The target is an endonuclease from Bacteroidota, possibly a single domain of it.

Target sequence: MSEQQPYTVYALESESSGMLYIGFTEDVTRRLREHNAGKSKFTKGYRPWKLVYTEVVFGRKEARNREKFLKTSSGKKWLKEILKDGPIVQGIPASSADRE

Starting nanobody, numbered sequentially along the chain: QVQLVESGGGLVQAGGSLRLSCAVSGRTSNLQAMGWFRQAPGKEREFVAGISLITDTTYVADSAKGRFTISRDNAKNSVYLQMDSLKPEDTALYYCAAGRSWYPNPRRWEKIMDYWGQGTQVTVSS

The predicted pose of the binder on its target:
């Protein structure tokens, strides 16, 4: 199989507004730095941004499709759900049901 | 395809230390997170420690805080779990896991891990 170019599909959360921004890139560290330096018109007004999700996929078409899903209401709802839990809570067993 | 091989488990007395190793092989350049999970008999598998391969941030479960340290060696494609001050309740089968996704809440990382090792047994005697 030919090797397809990997892309990182990512989500940023605005620290000032809680808004989500979804994109994809070959270099998420550089791209986050660019967003926080005000180099993108859409994101500069909501700085600072923090990285809250990454996912590596192979091929630009696959990355665009995954980005499109995450931009839907269902995708954004899923992202907000995984972000709600915050940092590690006491070593309570992880299960499919949230008890605490 | 990625393969994970745990080693370093064994029998140790309470208060002792062990270092678990997880060797990663295959298509490793796109991994985003790695972690250690454990399962004691009759219990559900639980998160122990994890590391973001993007930010180098480490996460440790409260039950292991101050006693366990996760680290990595990029040159060897390996992740380690240093376990100090071991207690009998740490007795479990320990699994290494890796995923192509990451987010800062490891509570649910078990659901997003793509690759799992076979596990290495840690037994802590009183």
């Amino acid at each position: 199989m030919s090797e397809q170019q990997p892309y990182t599909v990512y989500a940023l959360e605005s620290e000032s507004s809680g808004m989500l921004y979804i994109g994809f890139t070959e270099d998420v560290t550089r791209r986050l730095r660019e967003h926080n330096a005000g180099k993108s018109k859409f994101t500069k007004g909501y700085r600072p941004w923090k990285l809250v999700y990454t996912e590596v996929v192979f091929g630009r078409k696959e990355a665009r499709n995954r980005e499109k899903f995450l931009k839907t209401s269902s995708g954004k709802k899923w992202l907000k759900e995984i972000l709600k839990d915050g940092p590690i809570v006491q070593g309570i067993p992880a299960s499919s049901a949230d008890r605490e | 395809q990625v393969q994970l091989v745990e080693s370093g488990g064994g029998l140790v007395q309470a208060g002792g230390s062990l270092r678990l190793s997880c060797a990663v092989s295959g298509r490793t350049s796109n991994l985003q997170a790695m972690g250690w999970f454990r399962q004691a008999p009759g219990k559900e598998r639980e998160f122990v420690a994890g590391i973001s391969l993007i930010t180098d941030t480490t996460y440790v479960a409260d039950s292991a805080k101050g006693r366990f340290t996760i680290s990595r060696d990029n040159a060897k494609n390996s992740v380690y779990l240093q376990m100090d001050s071991l207690k009998p309740e740490d007795t479990a089968l320990y699994y290494c896991a890796a995923g192509r996704s990451w987010y800062p809440n490891p509570r649910r990382w078990e659901k997003i891990m793509d690759y799992w090792g076979q596990g290495t047994q840690v037994t802590v005697s009183s």

All structures and binding outcomes here are predictions, with no affinity measurements behind them.

## Candidate 1: R107G

Is R107G worth making in the binder?

Prediction: Probably not; binding is expected to fall sharply. Arg107, in the CDR3 loop, rests against the target's Asp85, and the glycine variant has no reliable docked position. Losing the side chain may both remove that support and loosen the loop.

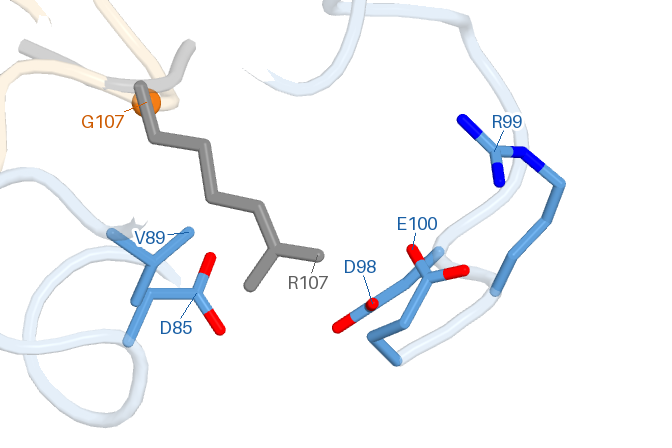
R107G overlaid on the earlier pose near target Asp85 and Val89, with the old side chain gray, the new orange and target residues blue. Throughout, dashed lines are the polar contacts of just the one model drawn; the text goes by what most predictions agree on, which may be fewer bonds.

## Candidate 2: S101V and K111H

Do S101V and K111H help or hurt?

Prediction: They hurt badly, leaving no dependable model of the complex. In CDR3, Ser101 only grazes target Tyr53, Thr54 and Glu55, while Lys111 has no lasting contact. Such sparse contacts do not explain the loss.

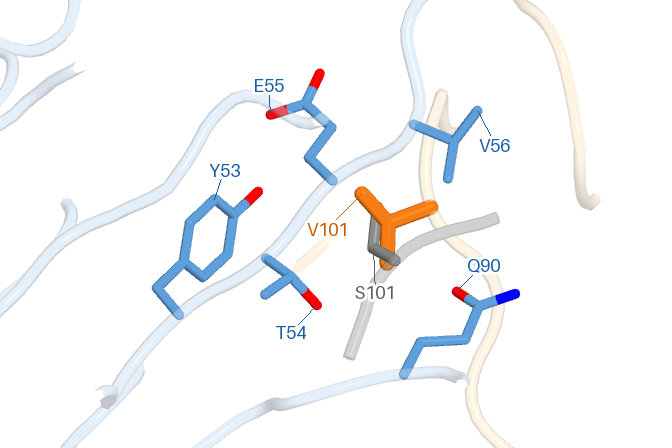
S101V beside target Tyr53, Thr54 and Glu55.

## Candidate 3: P106K

Does the P106K variant lose affinity?

Prediction: Yes, a great deal, and its placement becomes uncertain. Pro106 in CDR3 merely brushes target Ile88, so its value may lie in the ring that constrains the loop's backbone.

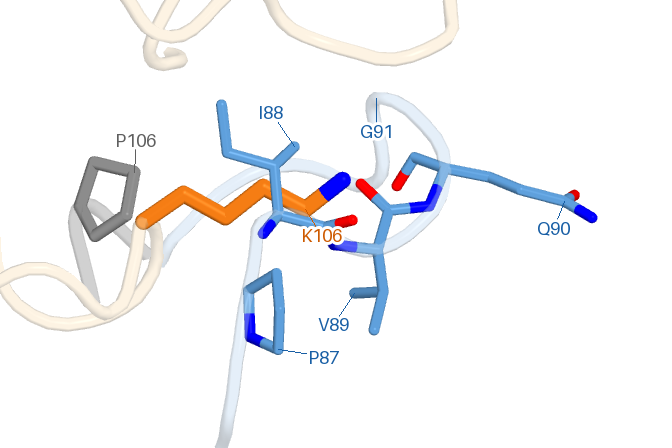
P106K overlaid on the earlier pose near target Ile88.

## Candidate 4: R27K, N30S and N105T

Are R27K, N30S and N105T worth trying?

Prediction: Probably not; modelled binding drops steeply, with no trustworthy pose. In CDR1, Arg27 forms a salt bridge with target Glu3, and Asn30 lies against target Pro6, Val56 and Phe58. In CDR3, Asn105 hydrogen-bonds to the target backbone at Ile82 and Gly86. The shorter replacements may not reach these partners.

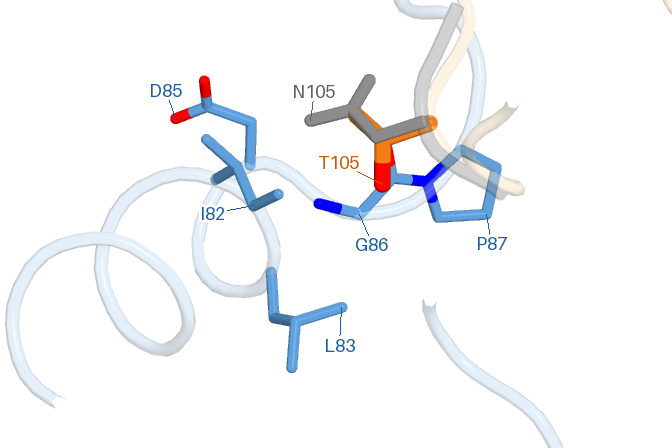
N105T overlaid on the earlier pose near target Ile82, Asp85 and Gly86.

## Candidate 5: S101F and R107Y

Do S101F and R107Y help or hurt?

Prediction: They hurt greatly, and the binder finds no settled position. An aromatic ring could crowd the target strand beside Ser101, while tyrosine removes Arg107's positive charge next to target Asp85. Either could be responsible.

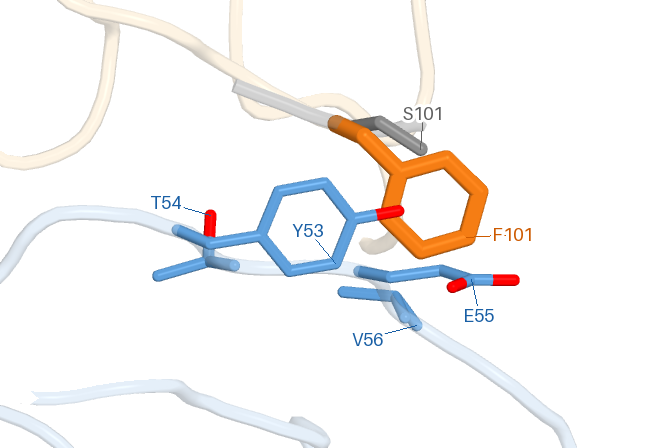
S101F overlaid on the earlier pose near target Tyr53, Thr54 and Glu55.

## Candidate 6: R27S, I54L and Y103H

Do R27S, I54L and Y103H cost affinity?

Prediction: Yes, heavily, and no convincing complex emerges. Serine cannot keep Arg27's salt bridge, and histidine offers less hydrophobic surface where Tyr103 of CDR3 meets target Tyr53 and Ile82. Ile54 in CDR2 has only glancing contacts to lose. Their effects cannot be separated.

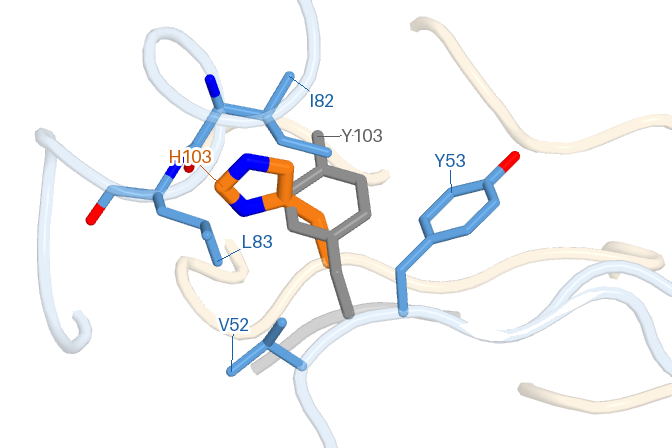
Y103H overlaid on the earlier pose near target Tyr53 and Ile82.

## Candidate 7: S101D

Is S101D worth making?

Prediction: Probably not; a large fall in binding is expected, with no reliable pose. Aspartate would put a negative charge near target Glu55. Repulsion is plausible, though this spot may simply suit a small, neutral, polar residue.

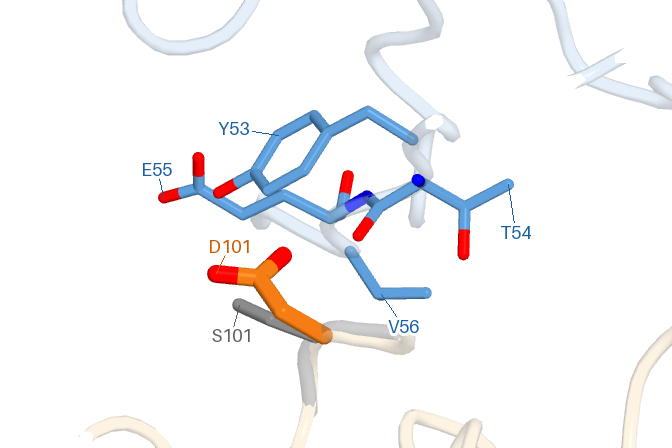
S101D overlaid on the earlier pose near target Thr54 and Glu55.

## Candidate 8: N30V

Does N30V help or hurt?

Prediction: It helps, and this becomes the best design so far. Val30 keeps Asn30's contacts with target Val56 and Phe58 but leaves Pro6. A nonpolar side chain probably suits this greasy patch better than an amide. The binder also shifts, and its Arg100 gains a hydrogen bond to the target's Val56 backbone.

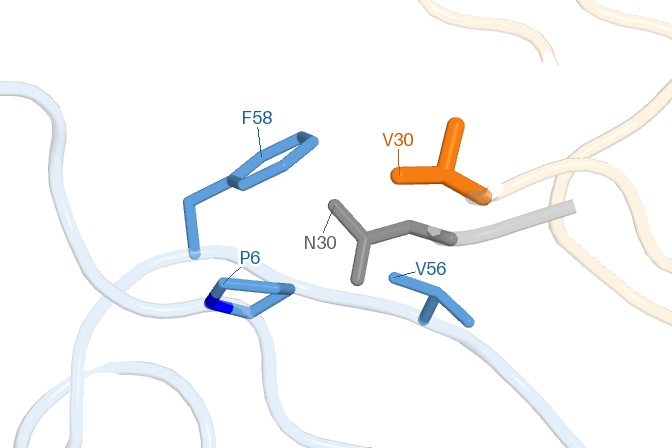
N30V beside target Pro6, Val56 and Phe58.

## Candidate 9: W102F

Does adding W102F lose affinity?

Prediction: Yes, much of it. Phe102 in CDR3 preserves the backbone hydrogen bond with target Thr54 but loses tryptophan's packing on target Leu51 and Val52. Binder Ile54 moves against target Val28 and Leu51, while Arg100 loses its added hydrogen bond. The smaller ring seems to fill this site poorly in this loop.

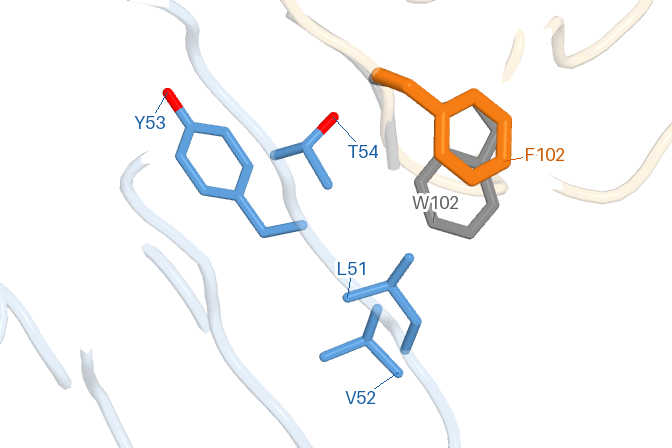
W102F beside target Leu51, Val52 and Thr54.

## Candidate 10: Y103L and R108Q

Are Y103L and R108Q worth adding?

Prediction: Probably not; computed binding falls sharply and the docking becomes unreliable. Leucine removes the ring lying against target Tyr53 and Ile82, and neutral glutamine cannot keep the salt bridge from CDR3's Arg108 to target Asp85. Neither is tested alone.

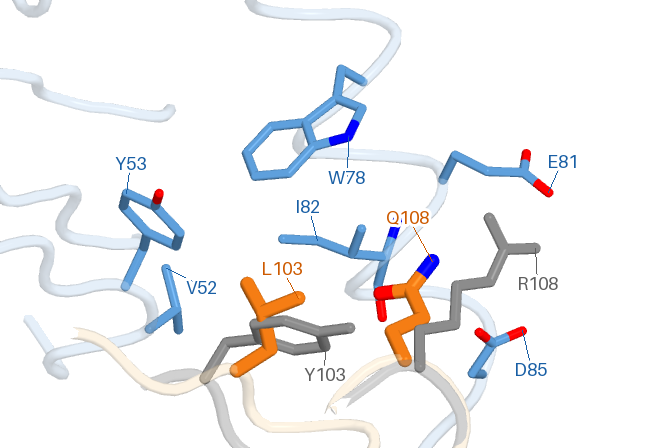
Y103L and R108Q overlaid on the earlier pose near target Tyr53, Ile82 and Asp85.

## Candidate 11: P104S

Does P104S help or hurt?

Prediction: It hurts. Pro104 in CDR3 nestles against target Val52 and Leu83. Serine, which has the backbone NH that proline lacks, adds a backbone hydrogen bond with Val52 but gives up Leu83. The binder shifts and Arg100 loses its added hydrogen bond, so the trade appears unfavorable in this setting.

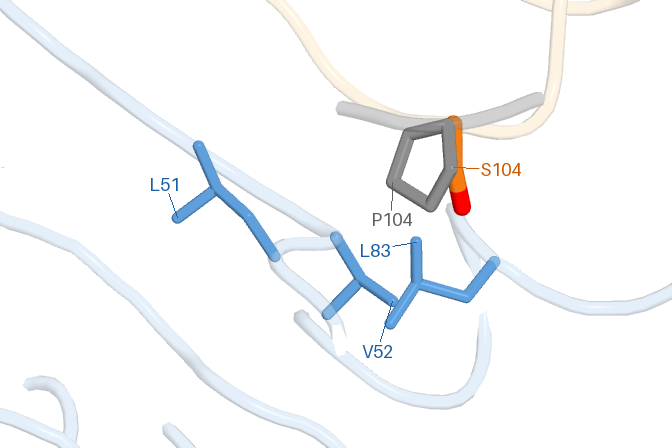
P104S near target Val52 and Leu83, with the old binder overlaid on the new pose.

## Candidate 12: P106V

Does the P106V variant lose affinity?

Prediction: Yes, severely, with no credible binding position. Pro106 has no persistent target contact in the best design so far. Since valine fares as poorly as lysine, loop shape is a likelier explanation than charge.

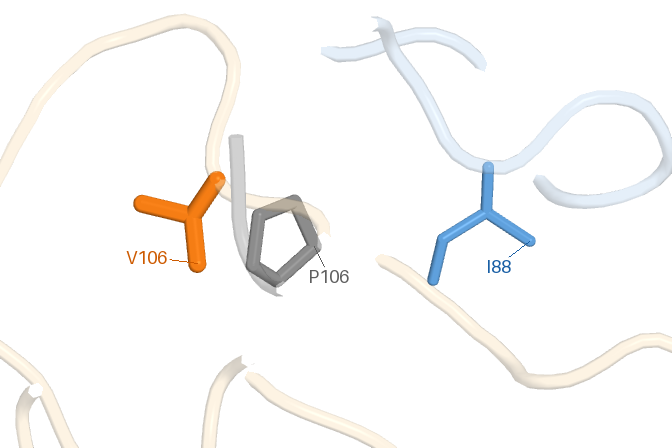
P106V near target Ile88.

## Candidate 13: R100L and R108N

Are R100L and R108N worth adding?

Prediction: Probably, yes; a gain is expected, and both carry forward. Leu100 in CDR3 retains the backbone pairing with target Val56 and packs against it, giving up arginine's extra hydrogen bond and contact with target Phe58. Asn108 loses the salt bridge to target Asp85, while binder Val30 reaches target Pro6. Hydrophobic packing may outweigh the polar losses, but neither mutation is isolated.

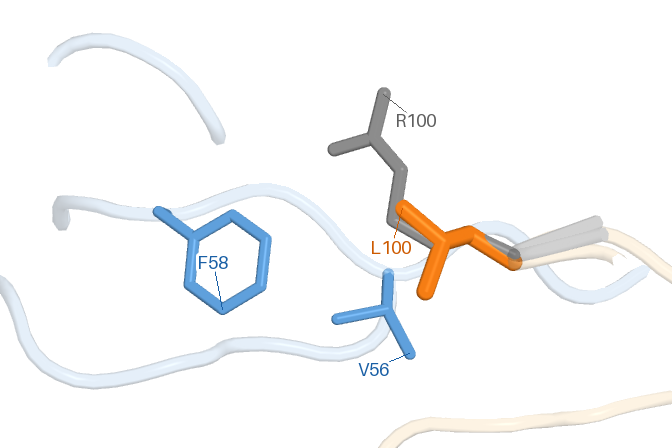
R100L beside target Val56 and Phe58.

## Candidate 14: W102F, P104S and N108R

Do W102F, P104S and N108R help or hurt?

Prediction: They help, giving a new best design so far, although W102F and P104S each hurt earlier. Phe102 moves from target Leu51 toward Tyr53, stays on Val52 and adds a hydrogen bond to Thr54. Ser104 trades target Leu83 for backbone pairing with Val52. The restored Arg108 lies against target Ile82 and forms a salt bridge with Asp98.

Binder Ile54 settles onto target Val28, Leu51 and Thr54, while Val30 and Leu100 stop packing on Val56. The mutations may jointly allow a different fit along the strand, so none earns sole credit.

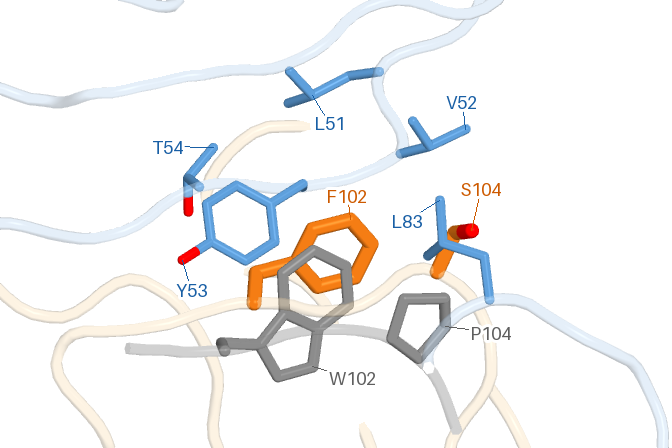
W102F and P104S beside target Val52, Tyr53 and Thr54.

## Candidate 15: F102Y and E110L

Do F102Y and E110L cost affinity?

Prediction: No, affinity is roughly preserved, and the pair is not kept. Tyr102 maintains the hydrogen bonds to target Thr54 but packs on Leu51 instead of Val52 and Tyr53. Leu110 in CDR3 newly touches the target loop from Gln90 to Pro93, while Asn105 loses its hydrogen bond to target Lys84. More contact need not improve a design.

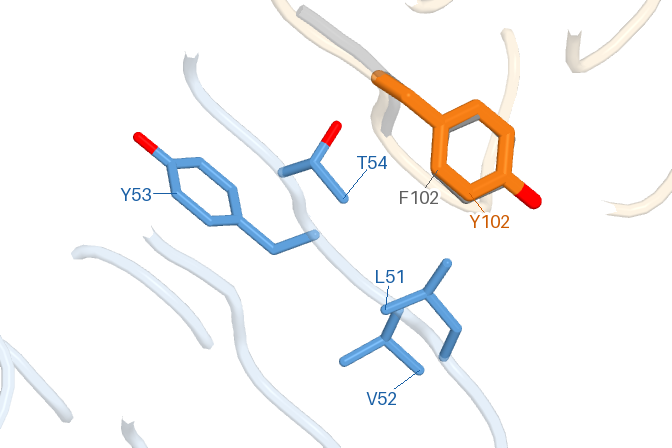
F102Y beside target Leu51, Val52, Tyr53 and Thr54.

## Candidate 16: Q32H, T57S and Y103I

Are Q32H, T57S and Y103I worth adding?

Prediction: Not for binding; little change is expected, so they are left out. His32 in CDR1 keeps glutamine's hydrogen bond to target Thr54 and adds contact with Thr8. Position 57 in CDR2 stays clear of the target. Ile103 covers target Tyr53 and Ile82 as tyrosine does and reaches Leu83, suggesting that a ring is dispensable here.

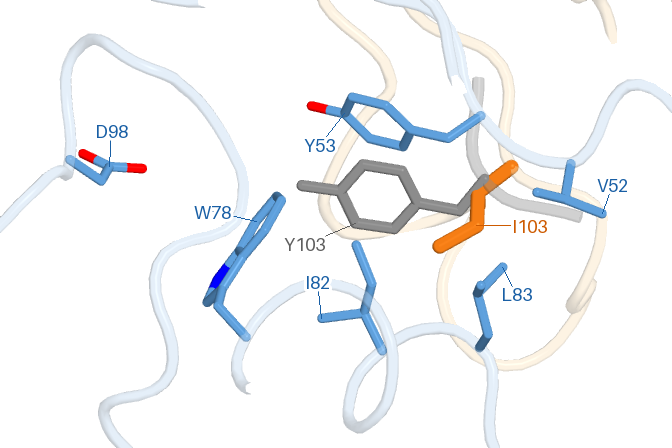
Y103I beside target Tyr53, Ile82 and Leu83.

## Candidate 17: L100D, F102V and R108S

Do L100D, F102V and R108S help or hurt?

Prediction: They hurt badly, and no dependable pose remains. Aspartate brings charge beside hydrophobic target Val56, valine removes the ring against target Val52 and Tyr53, and serine cannot form the salt bridge to target Asp98. Any of these could contribute.

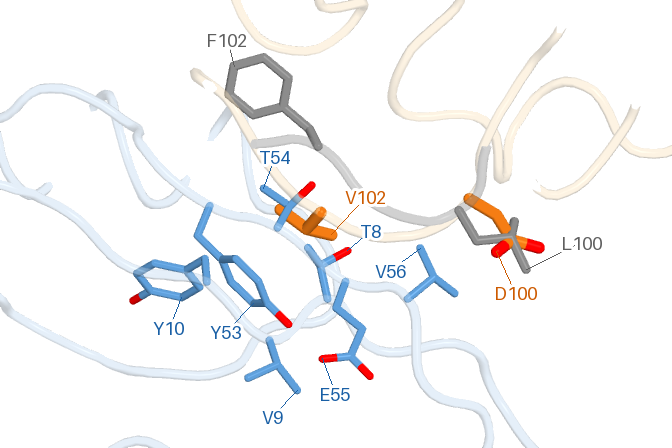
F102V and L100D overlaid on the earlier pose near target Tyr53, Thr54 and Val56.

## Candidate 18: S104K and K111M

Do S104K and K111M cost affinity?

Prediction: Yes, a great deal. Lys104 keeps the pairing with target Val52 and gains a salt bridge to Glu13, while Met111 loses a faint touch on target Pro93. However, the binder shifts: its Ile54 leaves target Thr54, Phe102 loses a hydrogen bond there, and Arg108 leaves target Ile82. Accommodating the long lysine may disturb the surrounding fit.

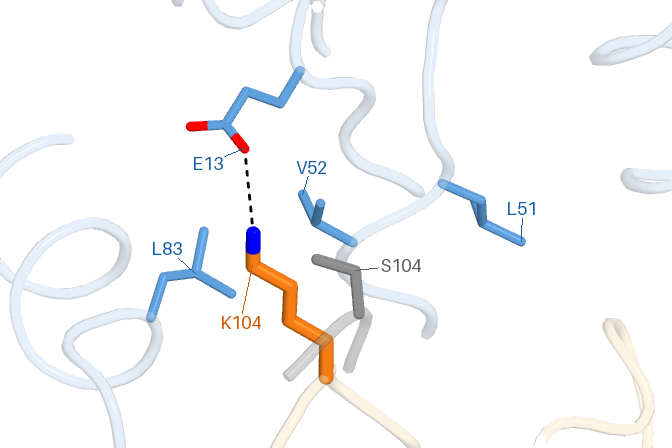
S104K beside target Glu13, Val52 and Leu83.

## Candidate 19: S101R and P106R

Are S101R and P106R worth adding?

Prediction: Probably not; binding is expected to fall. Arg101 presses against target Glu55 without forming a salt bridge, and Arg106 loses proline's light contact with target Ile88. Binder Ile54 and Phe102 loosen their hold on target Thr54, and Arg107 loses a hydrogen bond to target Glu81. An altered loop shape may be the cause.

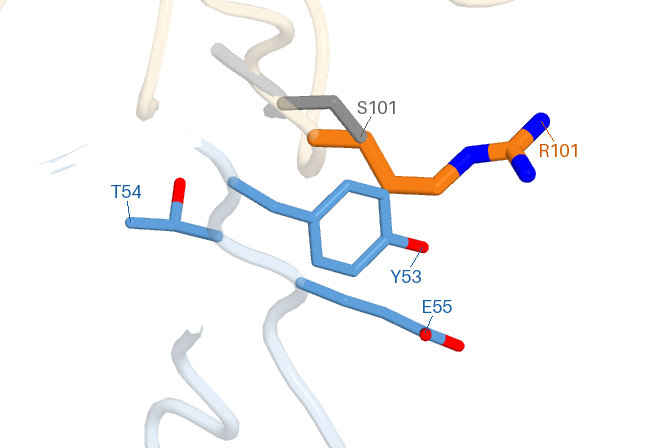
S101R beside target Tyr53, Thr54 and Glu55.

## What the predictions favor

Candidate 14 is the best overall, differing from the start by N30V, R100L, W102F and P104S. It is predicted to bind far better than the starting design, with a confidently modelled interface.

Final sequence: QVQLVESGGGLVQAGGSLRLSCAVSGRTSVLQAMGWFRQAPGKEREFVAGISLITDTTYVADSAKGRFTISRDNAKNSVYLQMDSLKPEDTALYYCAAGLSFYSNPRRWEKIMDYWGQGTQVTVSS

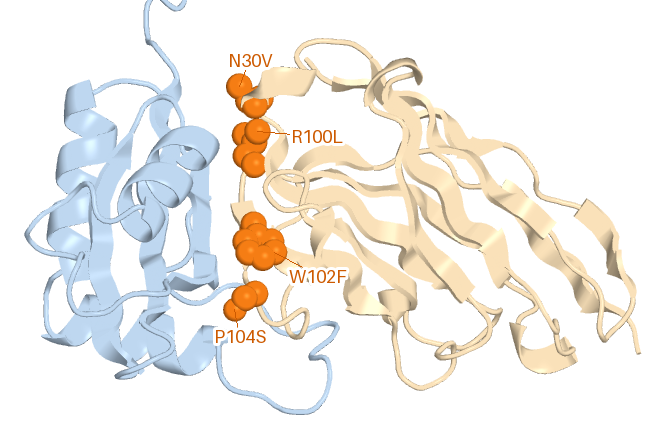
The final complex, with the target pale blue, the binder pale orange and side chains that differ from the start as orange spheres.

The predictions favor a CDR3 that runs along the target's strand, with binder positions 100, 102 and 104 pairing backbone to backbone with Val56, Thr54 and Val52. Leucine at 100, an aromatic at 102 and serine at 104 work as a set. Position 103 suits tyrosine or isoleucine against target Tyr53 and Ile82.

Around this core, the models favor hydrophobic Val30 near target Pro6, a hydrogen-bonding residue at 32 for target Thr54, and Ile54 against target Val28 and Leu51. Binder Asn105 and Arg107 supply hydrogen bonds to the target backbone at Lys84, with Arg107 also reaching Glu81. Arg108 pairs with target Asp98, though an earlier design improves without it.

Avoid replacing binder Ser101, Pro106 or Arg107, since every candidate that does so is predicted to bind worse. Be wary of aspartate at 100, valine at 102 and lysine at 104, each seen only alongside other mutations. Judge changes at 102 and 104 together, because their predicted effects depend on the rest of the loop.